# Designing a minibinder against a BlaI/MecI/CopY family regulator

This site poses the problem of covering greasy helical surface that is bordered by many charged side chains. A binder has to fit the leucines, methionines and aromatic rings while accommodating the glutamates, lysines and arginines around them. The target is a BlaI/MecI/CopY family transcriptional regulator from Bacillota, possibly just one domain of it.

Target sequence: MAKHIVLSDGEWKLMKLLWENHPMTLGDMVEAMQDDTAWSKGTIFTMLRRMSTKGVIRMDDSGKYQQYYPVLQKEEAEQAETRSFLERVYDGSVGMMLSAMAHECKLSKSEIDELYEIIREAREEEK

Starting binder sequence: DDARAYAAFLRYLSIFYGDDVVAEITAGDDDDDDVDEATIERSRRTLRKYAILHFRRVVKVLRNQ

Predicted starting complex, target first:
């Protein structure tokens, strides 16, 4: 299972397609991406190949066209991205994150109290 | 630094909530005379809303260890 894999921006777009509609052929994915990016068919193929090697998707070659399926679950990818953000931006510290949000987003006292309440509820659920 | 943290946050919002949320937030970042006060206020309100939602996700992820 591909735990803790963090997707690139391009990989996120392709994975979102596959989580919503699978299987998809390369042609299906090229068509779906036309309005979003100017990526060539070759670029998308290269990305799918790398994603398959990483184990986040799989390719079924049993039919006329190669078909791609998601392997990494959306929830797993979201959790990994959220953890990566906390580590990269706030050194893994929820306290640093809270302090930065209160200051940088100019949160009101009531909004800051809401964040503290979220933390407090999480602690009580552990018991 | 602050600018790097803000850029990372906007990228996170784009991934989870889409580019139109980011566009609304960044519409209020421009101090150009062309941007009216209502747009700035809506942009700030959206930023605070999604900052709180983001914080909820972080706490949830840490609990599910």
């Amino acid at each position: 299972m591909a735990k803790h894999i963090v997707l690139s921006d391009g990989e996120w777009k392709l994975m979102k397609l596959l989580w919503e509609n699978h299987p998809m052929t390369l042609g299906d994915m090229v068509e779906a991406m036309q309005d979003d990016t100017a990526w060539s068919k070759g670029t998308i193929f290269t990305m799918l190949r790398r994603m398959s090697t990483k184990g986040v998707i799989r390719m079924d070659d049993s039919g006329k066209y190669q078909q791609y399926y998601p392997v990494l679950q959306k929830e797993e990818a979201e959790q990994a991205e959220t953890r990566s953000f906390l580590e990269r931006v706030y050194d893994g510290s929820v306290g640093m994150m809270l302090s930065a949000m209160a200051h940088e987003c100019k949160l009101s006292k009531s909004e800051i109290d809401e964040l503290y309440e979220i933390i407090r509820e999480a602690r009580e659920e552990e018991k | 630094d602050d600018a790097r943290a803000y850029a990372a946050f906007l990228r996170y919002l784009s991934i989870f909530y889409g580019d139109d949320v980011v566009a609304e937030i960044t519409a209020g970042d421009d101090d150009d005379d062309d941007v009216d006060e209502a747009t700035i206020e809506r942009s700030r309100r959206t930023l605070r809303k999604y900052a709180i939602l983001h914080f909820r996700r972080v706490v949830k992820v840490l609990r599910n260890q």

The structures and outcomes described here, however believable, were computed rather than measured.

The 65-residue binder initially engaged the target mainly through its helices 1 and 3. Each variant was built on the best design so far and compared with it, and swaps were carried forward only when the variant improved on it. Swaps always refer to binder residues.

## 1. R57Q

With R57Q in helix 3, the variant was expected to be a stronger binder. The arginine had formed a salt bridge with target E78, whereas the neutral glutamine only grazed target T82. These contacts do not explain the gain, though they suggest that the bridge was dispensable. The swap was kept.

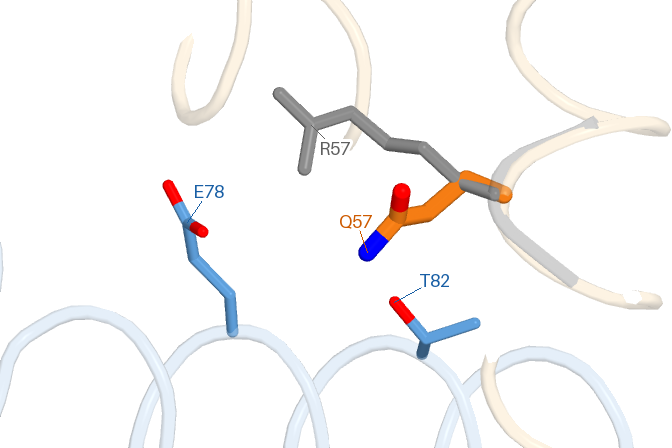
R57Q is shown near target E78 and T82, with the old side chain gray, the new one orange and target residues blue. Here and below, any dashes link polar atoms that lie close in one sampled model; the description keeps to bonds found in a majority of the models.

## 2. F16Y, R48E, F55M, V59H

This variant was far inferior by the score. It could not be placed reliably on the target, so its contacts are unknown. R48E put an acid where arginine had paired with target E111, and V59H put a polar ring where valine had met target I118. Either may have hurt, as could the changes to the two phenylalanines.

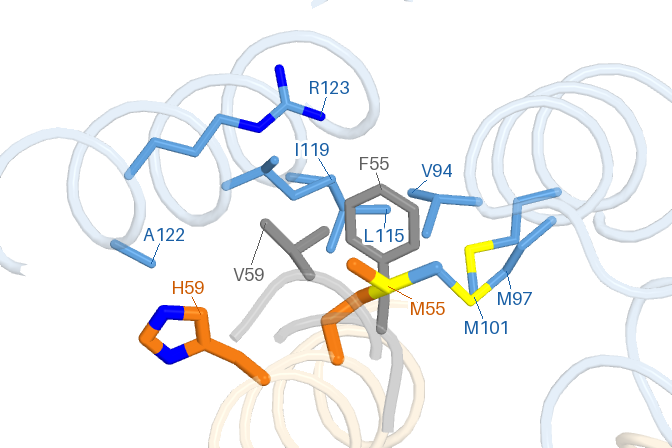
F55M and V59H are shown with target V94, M97, M101, L115 and I119.

## 3. R11H, I52M, H54Y, F55Y

Together these swaps were expected to make a much weaker binder, with no trustworthy bound structure. Binder F55 had occupied a hydrophobic patch including target M97, L98, L115 and I118, where a tyrosine hydroxyl might lack a partner. R11H also removed the arginine that bridged to target D9 and E81. No single cause could be identified.

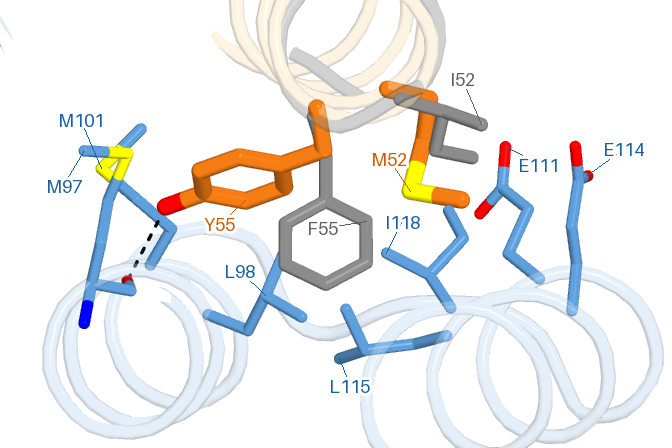
F55Y and I52M are shown with target M97, L98, M101, E111, L115 and I118.

## 4. Y12F

Y12F, in helix 1, was inferior by the score. The ring still lay against target T82 and F85, but it lost its hydrogen bond to T82 and its contact with target E81. The hydroxyl therefore seemed useful in this background, and a new hydrogen bond from binder R4 to the backbone of target R88 did not compensate.

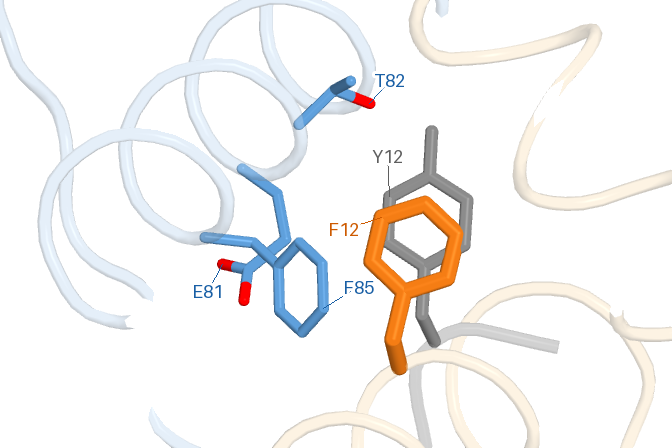
Y12F is shown with target E81, T82 and F85.

## 5. F55L

F55L was expected to weaken binding. Leucine held on to target M97, M101 and L115 but no longer reached V94, L98, I118 or I119. Binder V58 and L62 also lost contact with target L86. Leucine's shape apparently fitted this patch less well with these neighbours, despite being hydrophobic.

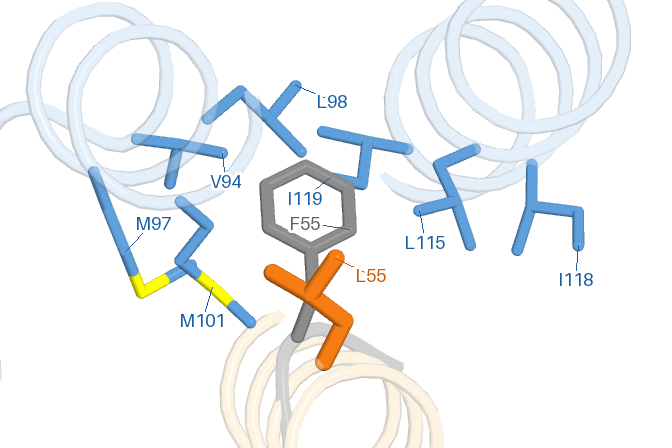
F55L is shown with target V94, M97, L98, M101, L115, I118 and I119.

## 6. I15Y, F16L, R48P, L62M

The score was essentially unchanged by these swaps, and they were not kept. Binder Y15 added a hydrogen bond to target D9, L16 preserved the contacts with target E78 and E81, and M62 met target V94 instead of L86. Proline 48 gave up the salt bridge to target E111, while binder R11 lost its bridges too. Gains and losses may have cancelled.

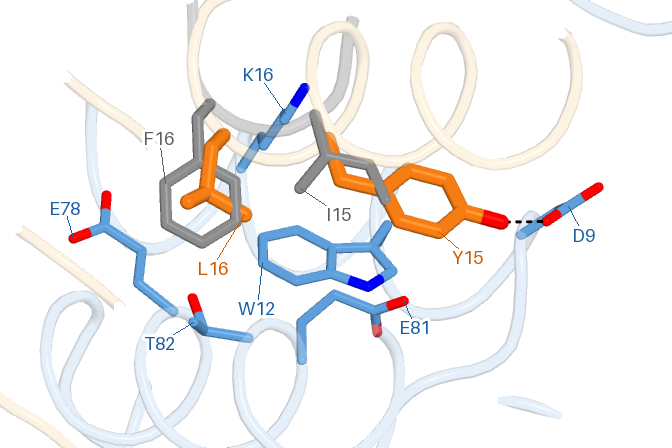
I15Y and F16L are shown with target D9, W12, K16, E78 and E81.

## 7. A5R, Y12F, L62V, N64L

This combination was superior by the score and became the best design so far. Where alanine had hardly reached the target, binder R5 lay along target V89 and Y90 and formed a salt bridge with E104. Arginine suits such a spot, with a hydrocarbon stem and a charged tip. Binder V62 met target V94 in place of L86, and L64 brushed target Q79 and R83.

Y12F again cost the hydrogen bond to target T82. Since it had been unfavorable alone, the other swaps probably outweighed it or changed its setting, though none was tested separately.

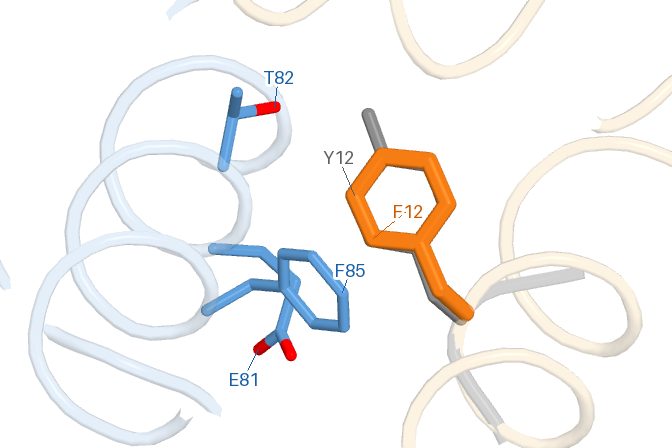
Y12F is shown beside target E81, T82 and F85.

## 8. V62T

V62T left predicted binding about level and was not adopted. Valine had rested against target V94, while the similarly shaped but polar threonine made only glancing contact with target R83, L86 and V94. This position near the end of helix 3 seemed to contribute little.

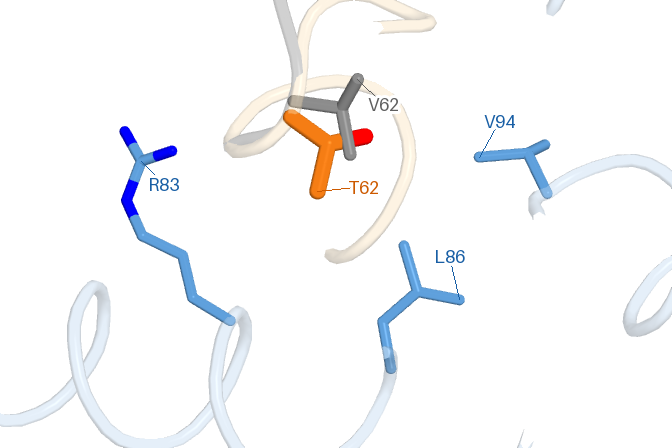
V62T is shown with target R83, L86 and V94.

## 9. A8G, H54A, F55V, R63I

The variant was expected to be a stronger binder, and all four swaps were carried forward. Binder G8 and A54 largely withdrew from target F85, and I63 gave up the arginine's salt bridge with target E125. V55 covered less than phenylalanine had, but retained target M97, L98, L115 and I118.

Meanwhile, binder F9 gained contact with target F85 and M101, and binder V58 with F85. The smaller side chains may have let their neighbours settle closer. Valine also kept L98 and I118, which leucine had missed, but the gain belongs to the set as a whole.

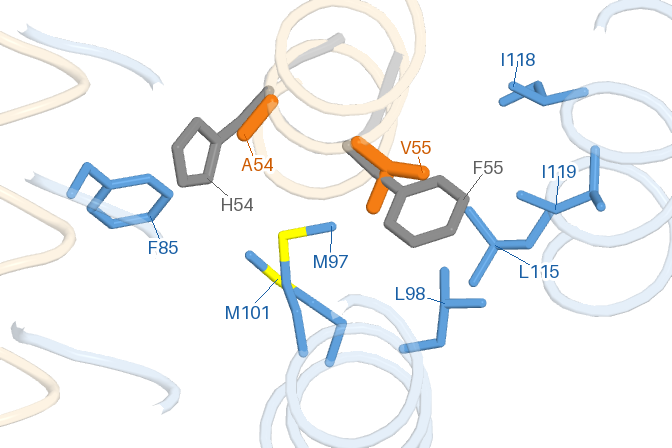
F55V and H54A are shown with target F85, M97, L98, M101, L115 and I118.

## 10. F12N, A54E, V58A, V61S

Predicted binding was much weaker with these swaps, and no dependable complex emerged. Binder F12, V58 and V61 had together covered the target helix from Q79 to L86. Making them smaller or polar probably stripped away that cover, while A54E introduced a charge near hydrophobic target M101.

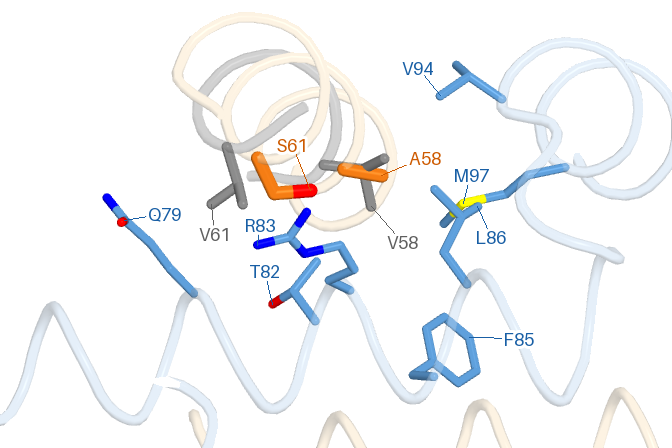
V58A and V61S are shown with target Q79, T82, R83, F85, L86 and M97.

## 11. R4H, R11Q, D19N, V61L

This variant was inferior by the score. Binder Q11 lost the salt bridges to target D9 and E81, and N19 lost the one to target K13. Each also relieved a like-charge contact, evidently without enough benefit. Binder L61 shifted from target R83 toward E78, while H4 stayed as peripheral as the arginine. The lost charge pairs are a plausible cause, though not an isolated one.

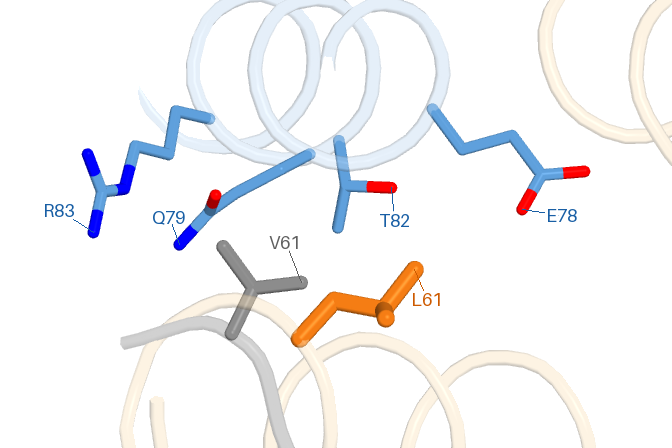
V61L is shown with target E78, Q79, T82 and R83.

## 12. D2E, R4L, I15Y, Q57A

A weaker binder was expected from these swaps. Binder Y15 again donated a hydrogen bond to target D9, and binder R11 again lost its bridge to target E81, suggesting competition for that acidic corner. A57 could not make the hydrogen bond that glutamine had by now formed with target T82. Binder E2 pressed against the like-charged target E104, and L4 made no lasting contact.

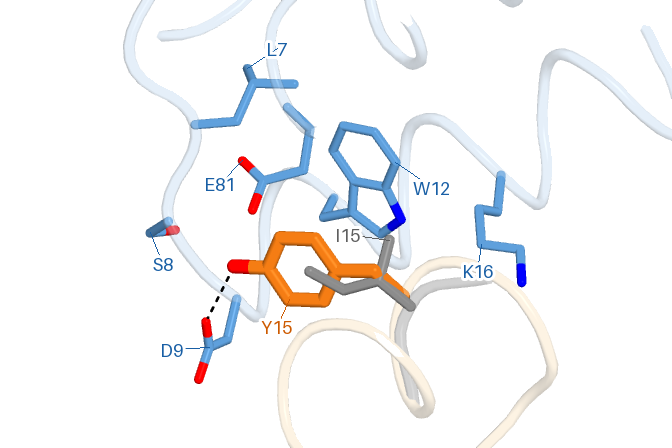
I15Y is shown with target D9, W12, K16 and E81.

## 13. F16M

F16M made no appreciable difference to the score, so phenylalanine stayed. Methionine kept the contact with target E78 and lost E81, which binder F12 picked up. An aromatic ring did not appear essential against these glutamate side chains.

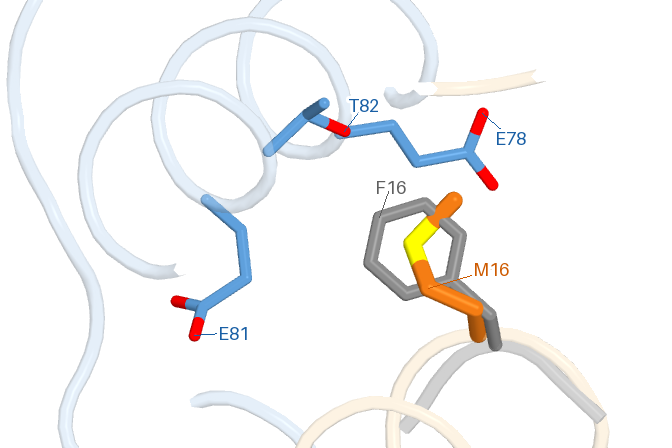
F16M is shown with target E78, E81 and T82.

## 14. R48L

With R48L, binding was expected to be much the same, and the swap was not kept. Leucine still touched target E111 but lost the salt bridge and the contact with target L107. Binder R56 also lost its bridge to target E114. New hydrogen bonds from binder R44 to the backbone of target C105 and K106 may have offset this.

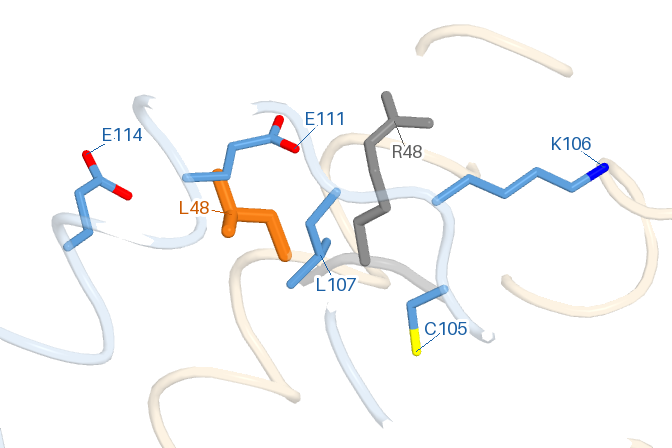
R48L is shown with target C105, K106, L107, E111 and E114.

## 15. R56H, V58L, V61A, Q65D

By the score, this variant was far inferior. Binder H56 lost the salt bridge to target E114, A61 offered less surface to target R83, and D65 lost the hydrogen bond to target Q79. Although larger than valine, L58 no longer contacted target F85 or L86. Binder V55 also slipped from target M97 and I118, and binder R5 from target E104, suggesting a poorer fit across the interface.

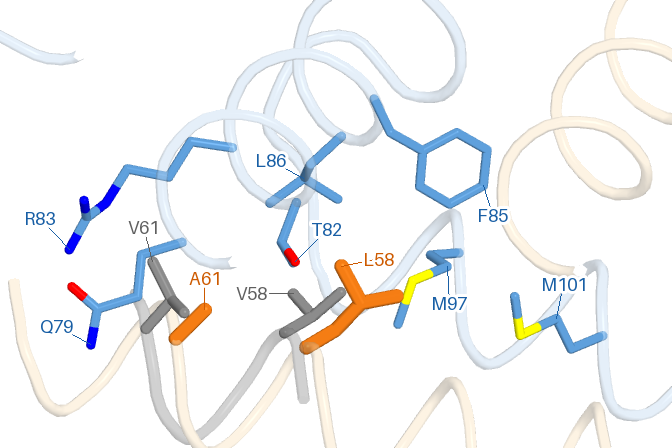
V58L and V61A are shown with target Q79, T82, R83, F85, L86 and M97.

## 16. R48K

R48K scored about even with the best design so far and was set aside. Lysine preserved the salt bridge to target E111 and the contact with target L107. Since leucine had done about as well, this position appeared not to depend on a positive charge.

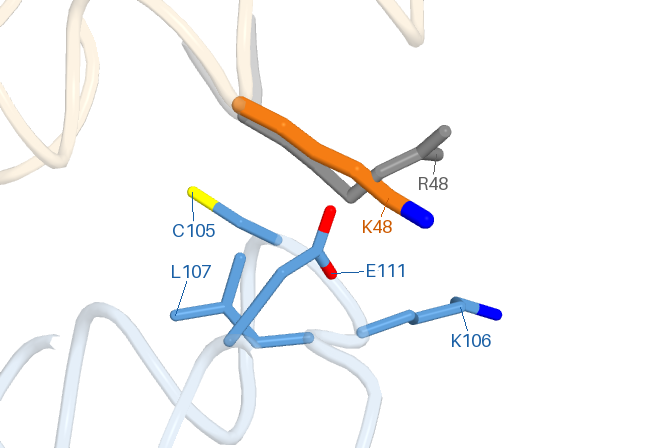
R48K is shown with target C105, K106, L107 and E111.

## 17. F9L, R11A, F12L, F16Y

These helix 1 swaps were expected to give a much weaker binder. Binder L9 kept target M101 but lost F85, and A11 abandoned the bridges to target D9 and E81. L12 still met target T82 and F85, though with a smaller side chain. Binder Y16 gained a hydrogen bond to T82 as binder Q57 lost its own. Thinner packing and lost charge pairing probably both contributed.

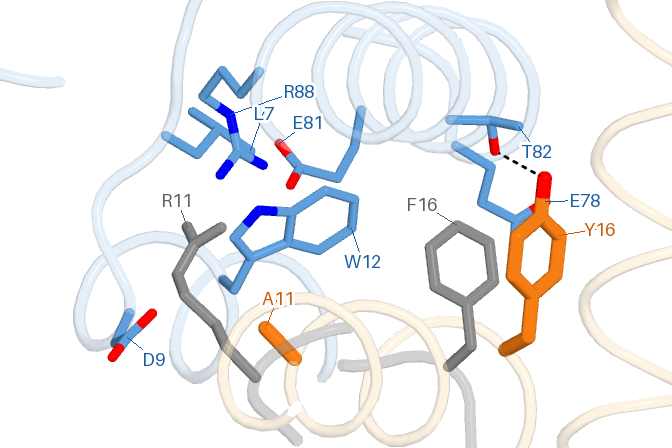
R11A and F16Y are shown with target D9, E78, E81, T82 and R88.

## 18. F12H, V62Y, I63R, L64F

The result was far inferior by the score, even though binder R63 regained the salt bridge to target E125 and Y62 reached target L86. Binder H12 placed a more polar ring against target T82 and F85, and F64 lost the contact with target A122 that leucine had acquired. Binder V55 lost target I118, and Q57 its hydrogen bond to target T82. The added bulk may have displaced helix 3.

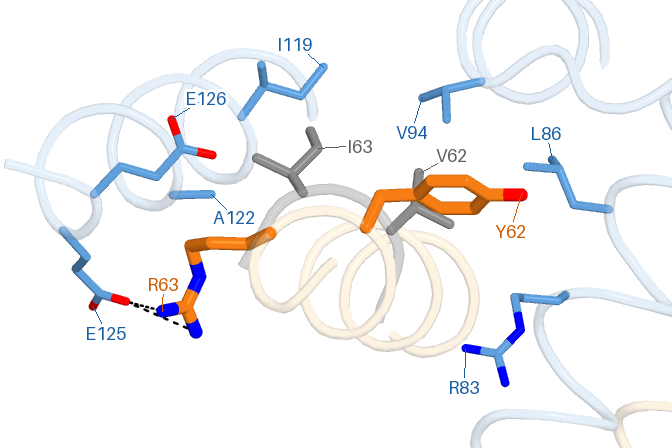
I63R and V62Y are shown with target R83, L86, V94, A122, E125 and E126.

## The best design and what the target wants

The best design overall was variant 9, carrying A5R, A8G, Y12F, H54A, F55V, R57Q, L62V, R63I and N64L. It was expected to be a much stronger binder than the starting design, and its interface was modelled with confidence.

Final binder sequence: DDARRYAGFLRFLSIFYGDDVVAEITAGDDDDDDVDEATIERSRRTLRKYAILAVRQVVKVVILQ

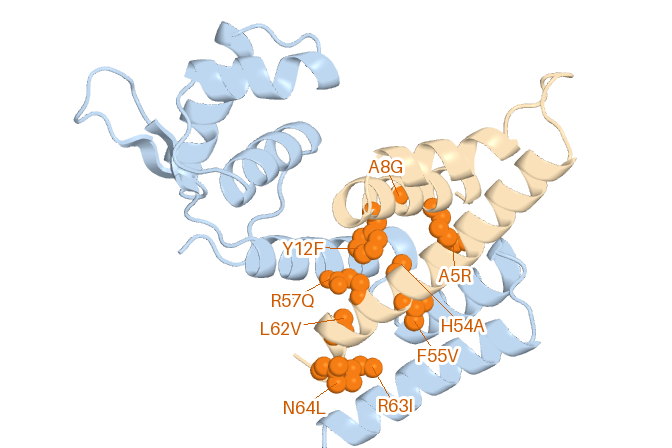
The final complex is shown with the target pale blue, the binder pale orange and side chains that differ from the start as orange spheres.

The predictions favored a closely fitted hydrophobic core. Binder F9, F12 and V58 gathered around target F85, V61 covered target Q79, T82 and R83, and I52, V55 and V59 covered the surface around target L115 and I118. Position 12 did best with phenylalanine or tyrosine. At position 55, shape and context seemed to matter more than size: valine worked alongside small residues at 8 and 54, while leucine alone fell short of phenylalanine.

Around that core, the predictions favored binder R5 facing target E104, R11 facing target D9 and E81, and neutral Q57 beside target T82. Every variant replacing R11 fared worse, although each carried other swaps too. Salt bridges were not equally valuable, since those at binder positions 48, 57 and 63 could be given up. Positions 16, 48 and 62 tolerated some substitution.

The predictions argued against polar replacements in the core, replacing the valines at 58 and 61, and adding aromatic bulk near the end of helix 3. These cautions came from combined swaps, so they apply more firmly to those regions than to any one residue.